The starting design is a 123-residue nanobody that sits against a bacterial UBP-type domain-containing protein, touching it with all three CDR loops and part of its framework.

Target: MKCKHLSEIREVTPSADGCEECLKMGSTWVHLRLCLICGHVGCCDSSVNKHATKHFHSSKHPIMQSFEPGEDWRWCYVDQTEV

Starting nanobody: EVQLVESGGGLVQAGGSLRLSCAASGFTSSRSIDGWYRQAPGKQRVVVASIFSNGRTGLSNSVKGRFTISRDNAKNTVYLQMNSLKPEDTAVYYCAKREYSFSGRRYEVTYYWGQGTQVTVSS

The predicted pose of the binder on its target:
Amino acid sequence: MKCKHLSEIREVTPSADGCEECLKMGSTWVHLRLCLICGHVGCCDSSVNKHATKHFHSSKHPIMQSFEPGEDWRWCYVDQTEV
Amino acid sequence: EVQLVESGGGLVQAGGSLRLSCAASGFTSSRSIDGWYRQAPGKQRVVVASIFSNGRTGLSNSVKGRFTISRDNAKNTVYLQMNSLKPEDTAVYYCAKREYSFSGRRYEVTYYWGQGTQVTVSS
Repeated sequence: MKCKHLSEIREVTPSADGCEECLKMGSTWVHLRLCLICGHVGCCDSSVNKHATKHFHSSKHPIMQSFEPGEDWRWCYVDQTEV
Repeated sequence: EVQLVESGGGLVQAGGSLRLSCAASGFTSSRSIDGWYRQAPGKQRVVVASIFSNGRTGLSNSVKGRFTISRDNAKNTVYLQMNSLKPEDTAVYYCAKREYSFSGRRYEVTYYWGQGTQVTVSS
């Protein structure tokens, strides 16, 4: 089934070289995620703070992608599936 | 061949200054984030400073106000000016480049690392 939110993907500028919020507060992350709607870079759900998922809850931006080397998978938070 | 080469490390007294350089060669992409990372003994490698292709910079809270990152595009060199050094700044410092490209509505990301340069701050 094709996710209808793929049409919202844009070429974005990553907001930070690390989790944006973690850098400001002095915290750490495990893996990075890139919001394909606005360019927010946040930490993954294995991280203490889970900033990428928090970004979805505040912004409702549906599509994120792994921002780790050698990974190109994307996730739709609304449909809860890899896209 | 893609290479990052750090220089400028060494031994310095607390309160002193050092300037690290990271010379890059073999790169063809203009879309990247350049950065400095450090790894203290027994600890994980952490980001210290970043500079984006558009010139925006970011600094970790532990070095804000003391360190400055800059880039000379003509020389393909990124600098870390380290002032008011403290013993807790002692670490191996690595420069890194995150290159990214957008194709097929996906990002491809590659990290490149330098070999590291030791910075030791004595009390």

Every structure and binding outcome here is computed, not measured. Residues are numbered sequentially along each chain, without an antibody numbering scheme.

CDR3 supplies much of the interface: its Y107 rests on target V12, L34 and L36, while its R98, Y100, V109 and Y111 gather around target F67 and P69. Nearby, the nanobody's Y37, S50 and R98 make polar contacts with target D17.

Problem: Would the F52W/Y107S variant bind the target more weakly than the starting design, or more strongly?

Solution: More weakly, the prediction says. In the starting nanobody, F52 of CDR2 lies against target S15 and A16, and Y107 adds a hydrogen bond to the target's V12 backbone to its hydrophobic contacts. The variant has no reliable pose. Serine probably leaves the tyrosine's space unfilled, but either mutation could be responsible.

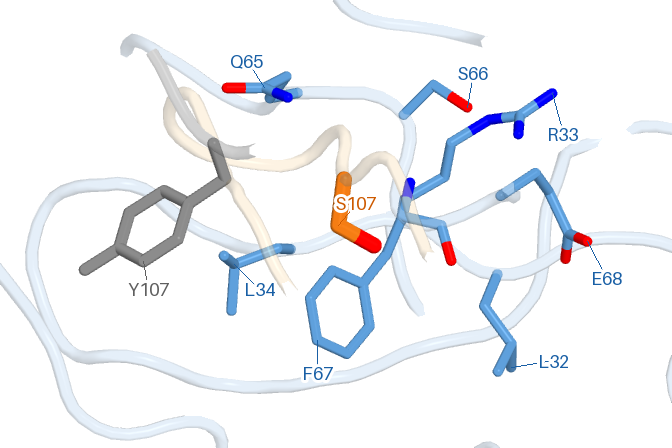
Y107S overlaid on the earlier pose near target L34, Q65 and F67, with the old side chain gray, the new one orange and target residues blue. Each close-up shows one of several predicted models, with close polar atoms joined by dashes; only those that persist from model to model count as bonds in the text.

Problem: Is R105W/Y107S worth synthesizing if the goal is tighter binding?

Solution: No, it is predicted to bind worse. The original R105 in CDR3 hydrogen-bonds to the backbone of target L6, and the variant cannot be placed with confidence. Sharing Y107S with the previous round makes that mutation a suspect, though neither round isolates it.

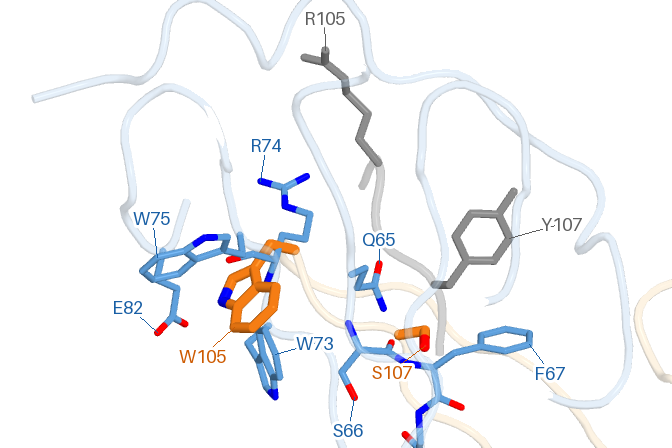
R105W/Y107S overlaid on the earlier pose, near target Q65, F67, R74 and W75.

Problem: What's the binding outcome of I33L/Y100F?

Solution: A predicted reduction. Before the change, I33 in CDR1 touches target D17, and Y100 in CDR3 lies against target P14 and F67. Moving a branch and removing a hydroxyl sound conservative, yet together they leave the pose uncertain, with no way to divide the blame.

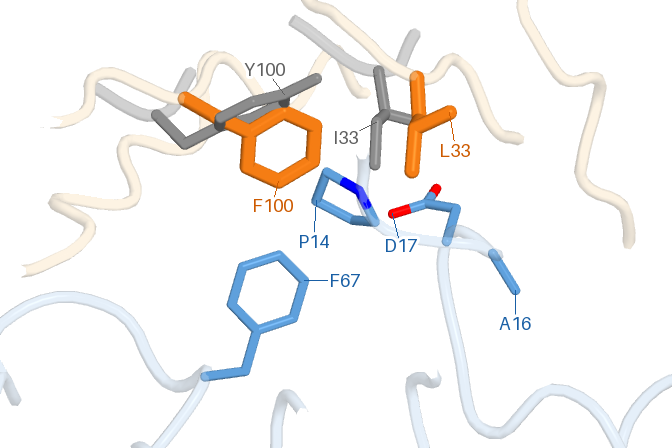
I33L/Y100F beside target P14, A16, D17 and F67.

Problem: What happens to binding in the Y107K variant?

Solution: It is expected to go down. This time the nanobody's Y107 changes alone, and no dependable pose emerges. Target V12, L34 and L36 form a greasy patch that presumably suits a broad ring better than a flexible, charged lysine.

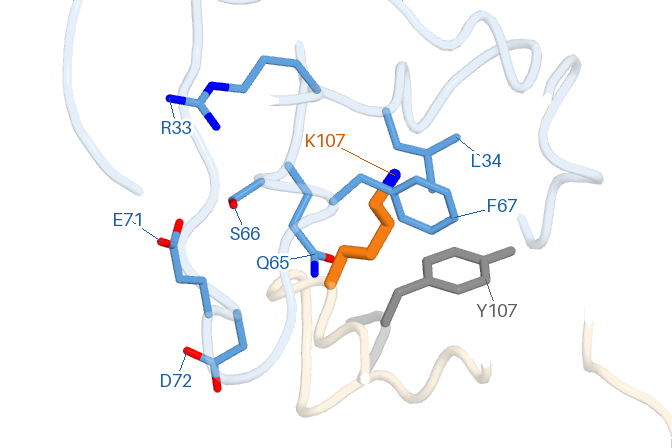
Y107K overlaid on the earlier pose, near target L34, Q65, F67 and E71.

Problem: Is R106Q likely to strengthen binding?

Solution: No, it is predicted to weaken it. R106 in CDR3 sits close to target R74, so removing a positive charge looks attractive. But the arginine also leans on target D72 and R74 and hydrogen-bonds to the D72 backbone. Those contacts may outweigh the repulsion, although the glutamine variant's pose is too uncertain to check.

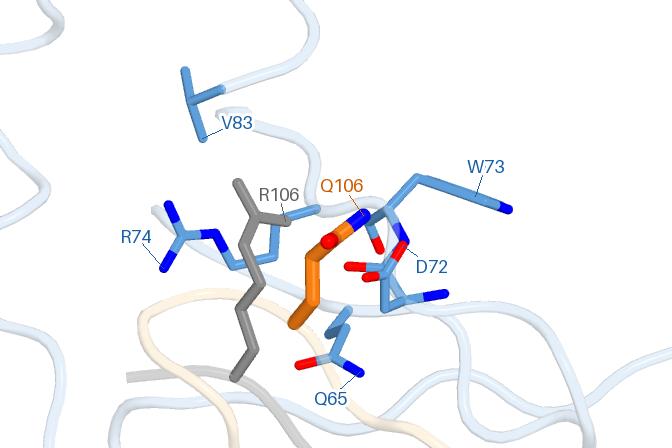
R106Q overlaid on the earlier pose, near target D72, W73 and R74.

Problem: Does D34T/E108Y make the nanobody less effective at binding the target?

Solution: No, it is predicted to be more effective, and it becomes the best design so far. Position 34 in CDR1 has no stable target contact before or after. In CDR3, E108 has none either, whereas Y108 settles against target D72, displacing the packing of nanobody R106 there. Shedding two negative charges may suit this acidic target surface, but neither mutation can take the credit alone.

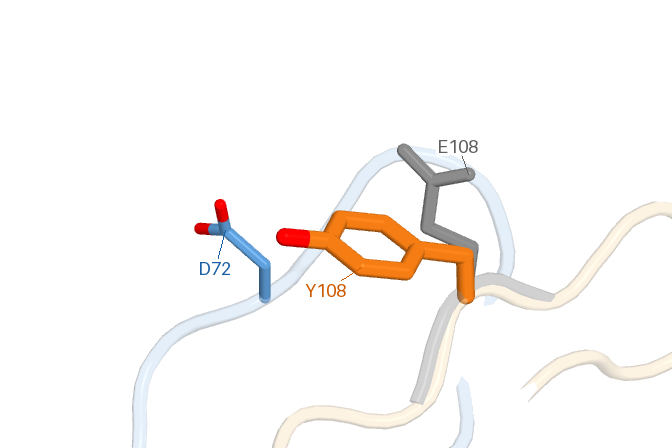
E108Y beside target D72.

Problem: Would adding S50I make binding weaker than in the best design so far, or stronger?

Solution: Weaker, by prediction. S50 in CDR2 touches target D17 and hydrogen-bonds to it. Isoleucine gives up both contacts and meets target W29, while nanobody R56 loses its bond to the target's S15 backbone. A small polar side chain seems to fit beside the aspartate better than a bulky hydrocarbon.

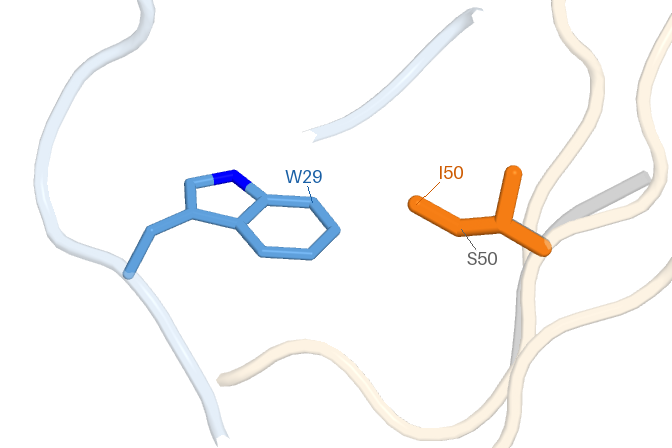
S50I near target W29, with the earlier nanobody overlaid on the new pose.

Problem: Is T110Y worth making for tighter binding?

Solution: Probably not; predicted binding looks unchanged. Neither threonine nor tyrosine at this CDR3 position keeps hold of the target. Nanobody F102 picks up a contact with target R10, to no evident benefit, so T110 stays.

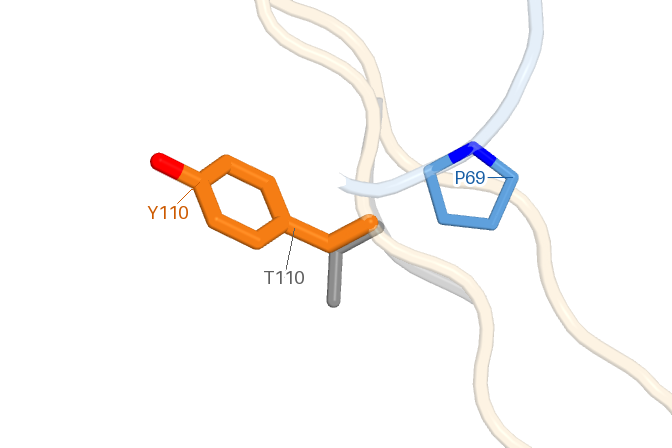
T110Y near target P69.

Problem: What does Y100L do to binding?

Solution: It brings a large predicted reduction. The nanobody's Y100 spans target P14 and F67, and with leucine there is no trustworthy pose. Flat aromatic rings stack well on proline and phenylalanine, and the shorter, branched leucine probably cannot reproduce that fit.

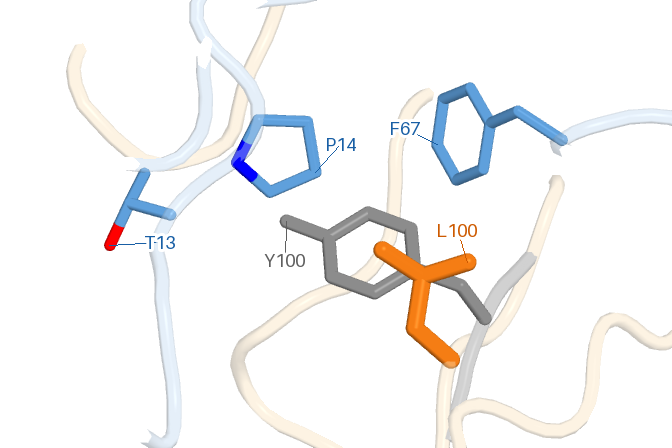
Y100L beside target T13, P14 and F67.

Problem: What happens to binding with Y108V?

Solution: It is expected to stay put. Valine loses the tyrosine's contact with target D72, and nanobody R106 resumes packing there. This suggests that the gain from D34T/E108Y owes less to the ring than to removing the glutamate, changing position 34, or both. Y108 is kept.

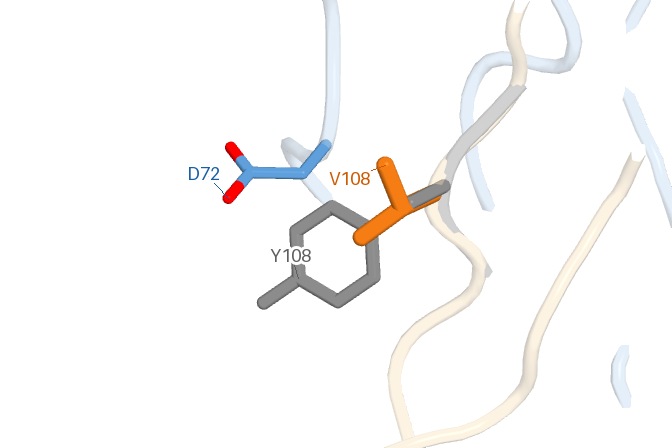
Y108V beside target D72.

Problem: Is R105H likely to tighten binding?

Solution: No, modelled binding weakens. Like the nanobody's arginine, histidine touches target I9 and makes a backbone hydrogen bond to target R74, but it lacks the bond to the target's L6 backbone. That difference need not be the cause: a rigid, polar ring may simply sit less comfortably against the isoleucine.

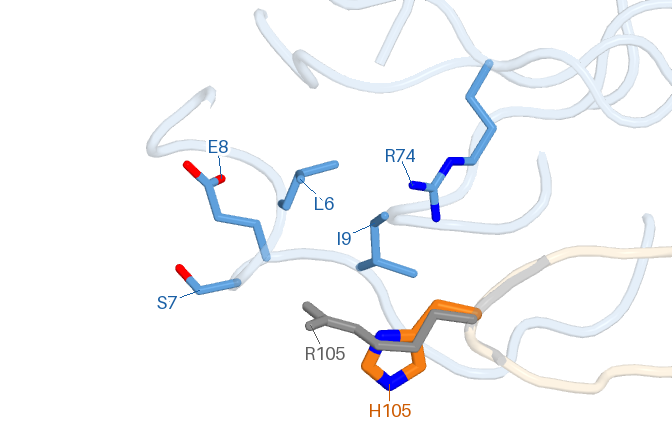
R105H among target L6, S7, I9 and R74.

Problem: Does R31L render the nanobody a less effective binder?

Solution: Yes, according to the prediction. R31 in CDR1 forms a salt bridge with target E11, while leucine only grazes that glutamate. Losing the charge pair is the likely cost.

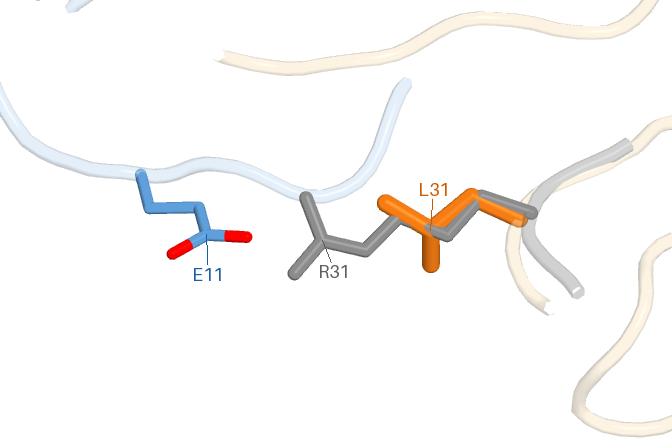
R31L beside target E11.

Problem: Would Y111M bind more weakly than the best design so far, or more strongly?

Solution: More strongly, as modelled, and the mutation is carried forward. Both side chains rest on target P69, but with methionine the nanobody's V109 gains a backbone-to-backbone hydrogen bond with target G70. The slimmer, more flexible residue may let this stretch of CDR3 settle closer.

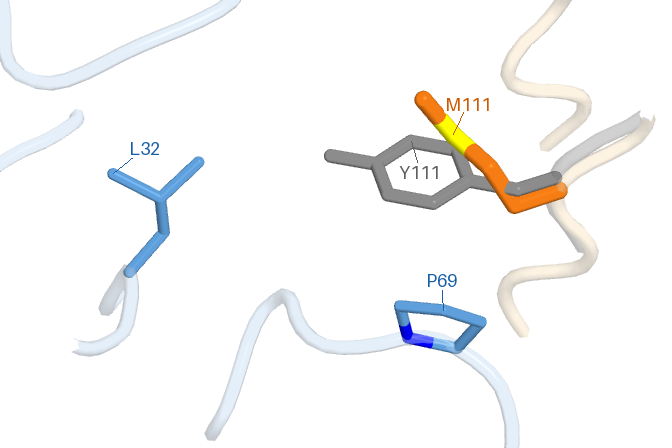
Y111M near target L32 and P69.

Problem: Is F52N worth synthesizing for a tighter grip?

Solution: Yes, predicted binding improves, and this becomes the best design so far. Nanobody F52 touches target A16, whereas asparagine lies against target S15 and hydrogen-bonds to the P14 backbone. Nanobody I33 also gains contact with target P14, A16 and F67. In exchange, the nanobody loses hydrogen bonds from S50 to target D17 and from R56 to the backbone of target P14 and S15. A smaller polar residue appears to allow a snugger fit along this target loop.

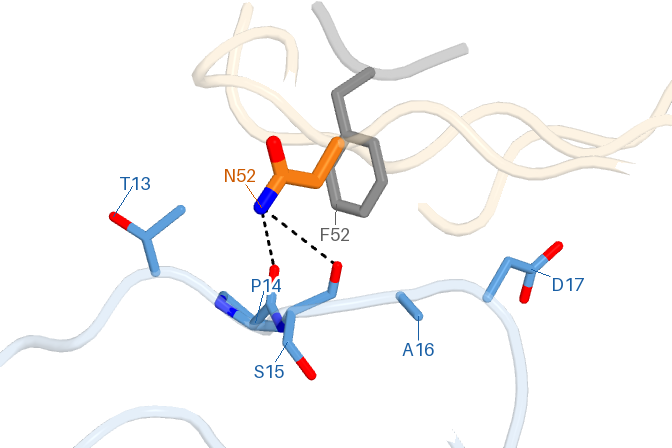
F52N along target T13, P14, S15, A16 and D17.

Problem: What's the binding outcome of R105L?

Solution: No meaningful shift is predicted, so R105 stays. Leucine keeps the contact with target I9 and the backbone bond to target R74, and loses the bond to target L6. Histidine does the same in an earlier design yet fares worse, so these contacts don't explain the difference. An aliphatic side chain may just fit better.

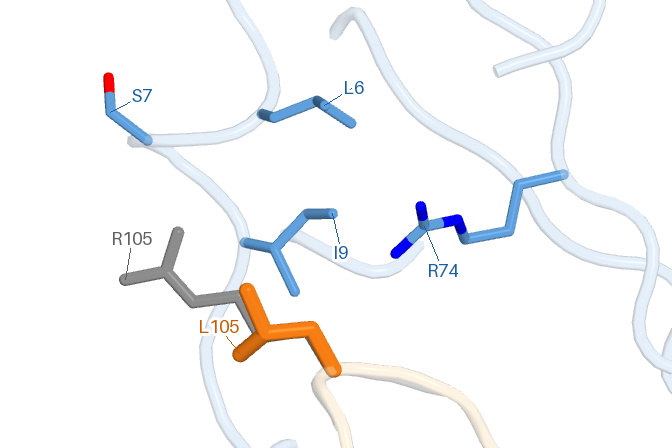
R105L among target L6, S7, I9 and R74.

Problem: Where does binding go with R105P/T110Y?

Solution: Sharply down, in the prediction, with no credible pose. Nanobody T110 has no lasting target contact, and T110Y alone is neutral in an earlier design, so suspicion falls on the proline. It lacks a backbone NH and constrains the loop, which could break position 105's backbone bond to target R74.

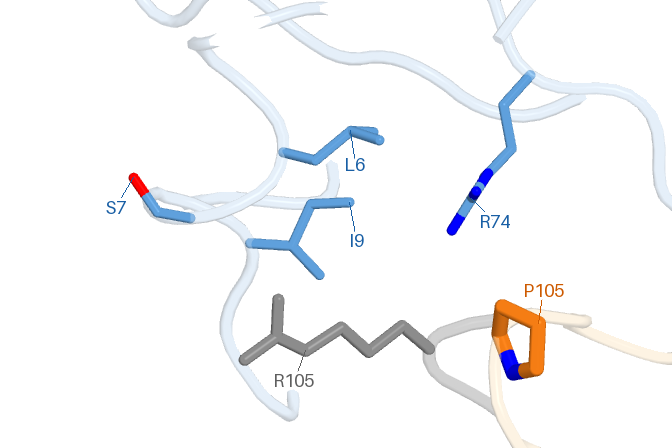
R105P among target L6, S7, I9 and R74.

Problem: Is V109T likely to strengthen binding?

Solution: No, it is predicted to be neutral, and V109 stays. The nanobody's valine touches target F67, E68 and P69 and bonds to the G70 backbone, while threonine keeps only the F67 contact. New contacts from nanobody N61 and F102, to target G26 and R10 respectively, may compensate.

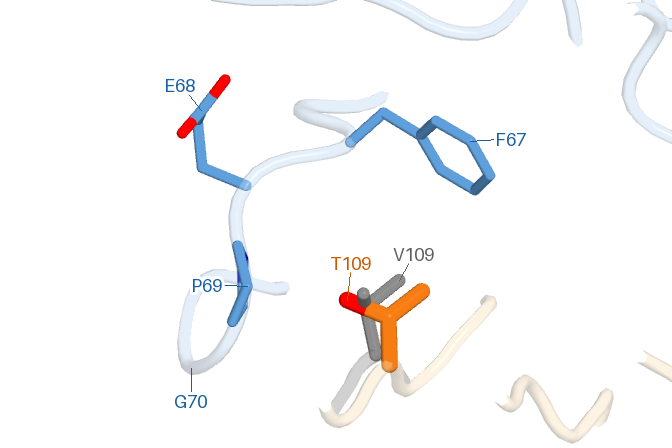
V109T beside target F67, E68, P69 and G70.

Problem: Does G35K/R105F leave the nanobody less effective at binding?

Solution: Yes, far less effective by prediction. Phenylalanine keeps position 105's contacts with target I9 and R74, though not L6. G35 in CDR1 just brushes target D17, and lysine finds no steady partner. The pose shifts, pulling nanobody I33 off target P14, A16 and F67. A long side chain may not fit where glycine sits, but neither mutation is tested alone.

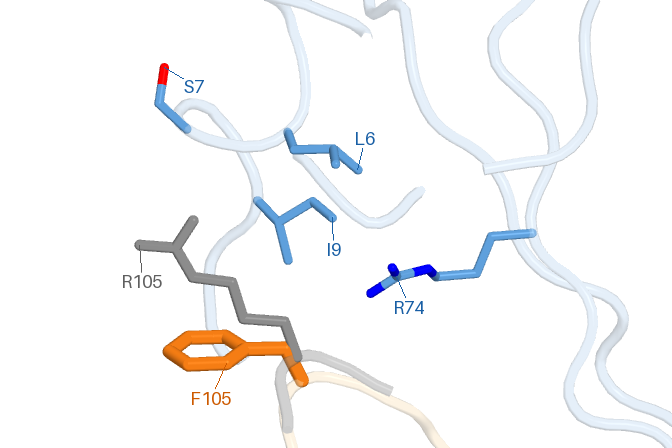
R105F among target L6, S7, I9 and R74.

The best design overall is D34T/F52N/E108Y/Y111M. It is predicted to bind far better than the starting nanobody, with a confidently modelled interface.

Final nanobody: EVQLVESGGGLVQAGGSLRLSCAASGFTSSRSITGWYRQAPGKQRVVVASINSNGRTGLSNSVKGRFTISRDNAKNTVYLQMNSLKPEDTAVYYCAKREYSFSGRRYYVTMYWGQGTQVTVSS

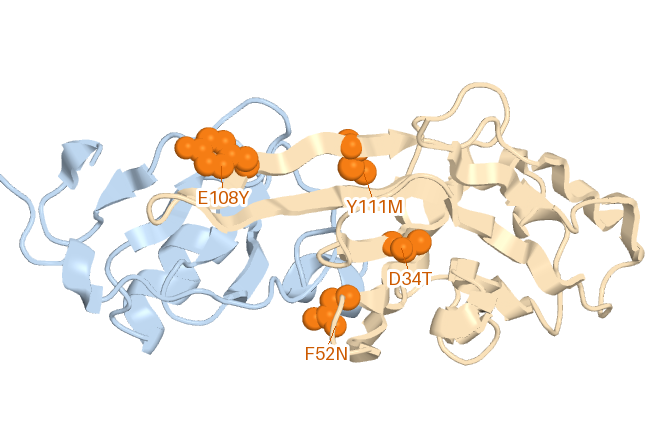
The final complex, with the target pale blue, the nanobody pale orange and the side chains that differ from the start as orange spheres.

For this target, the predictions favor aromatic anchors in CDR3: Y107 on the target's V12, L34 and L36 patch, and Y100 on target P14. They favor arginines at nanobody position 31, paired with target E11, and at 106, bonded to the target's D72 backbone. Target D17 sits among the nanobody's polar Y37, S50 and R98, of which only S50 is tested.

Smaller or more flexible side chains are favored at two nanobody positions: asparagine at 52, against the target's backbone, and methionine at 111, on target P69. Replacing the nanobody's acids at 34 and 108 together is also favored. There is some freedom in CDR3, where leucine at 105, valine at 108, threonine at 109 and tyrosine at 110 are each tolerated.

The predictions argue against giving the nanobody a non-aromatic residue at 100 or 107, a bulky hydrophobe at 50 or histidine at 105. Proline at 105 and lysine at 35 also look best avoided, though that evidence comes only from paired mutations.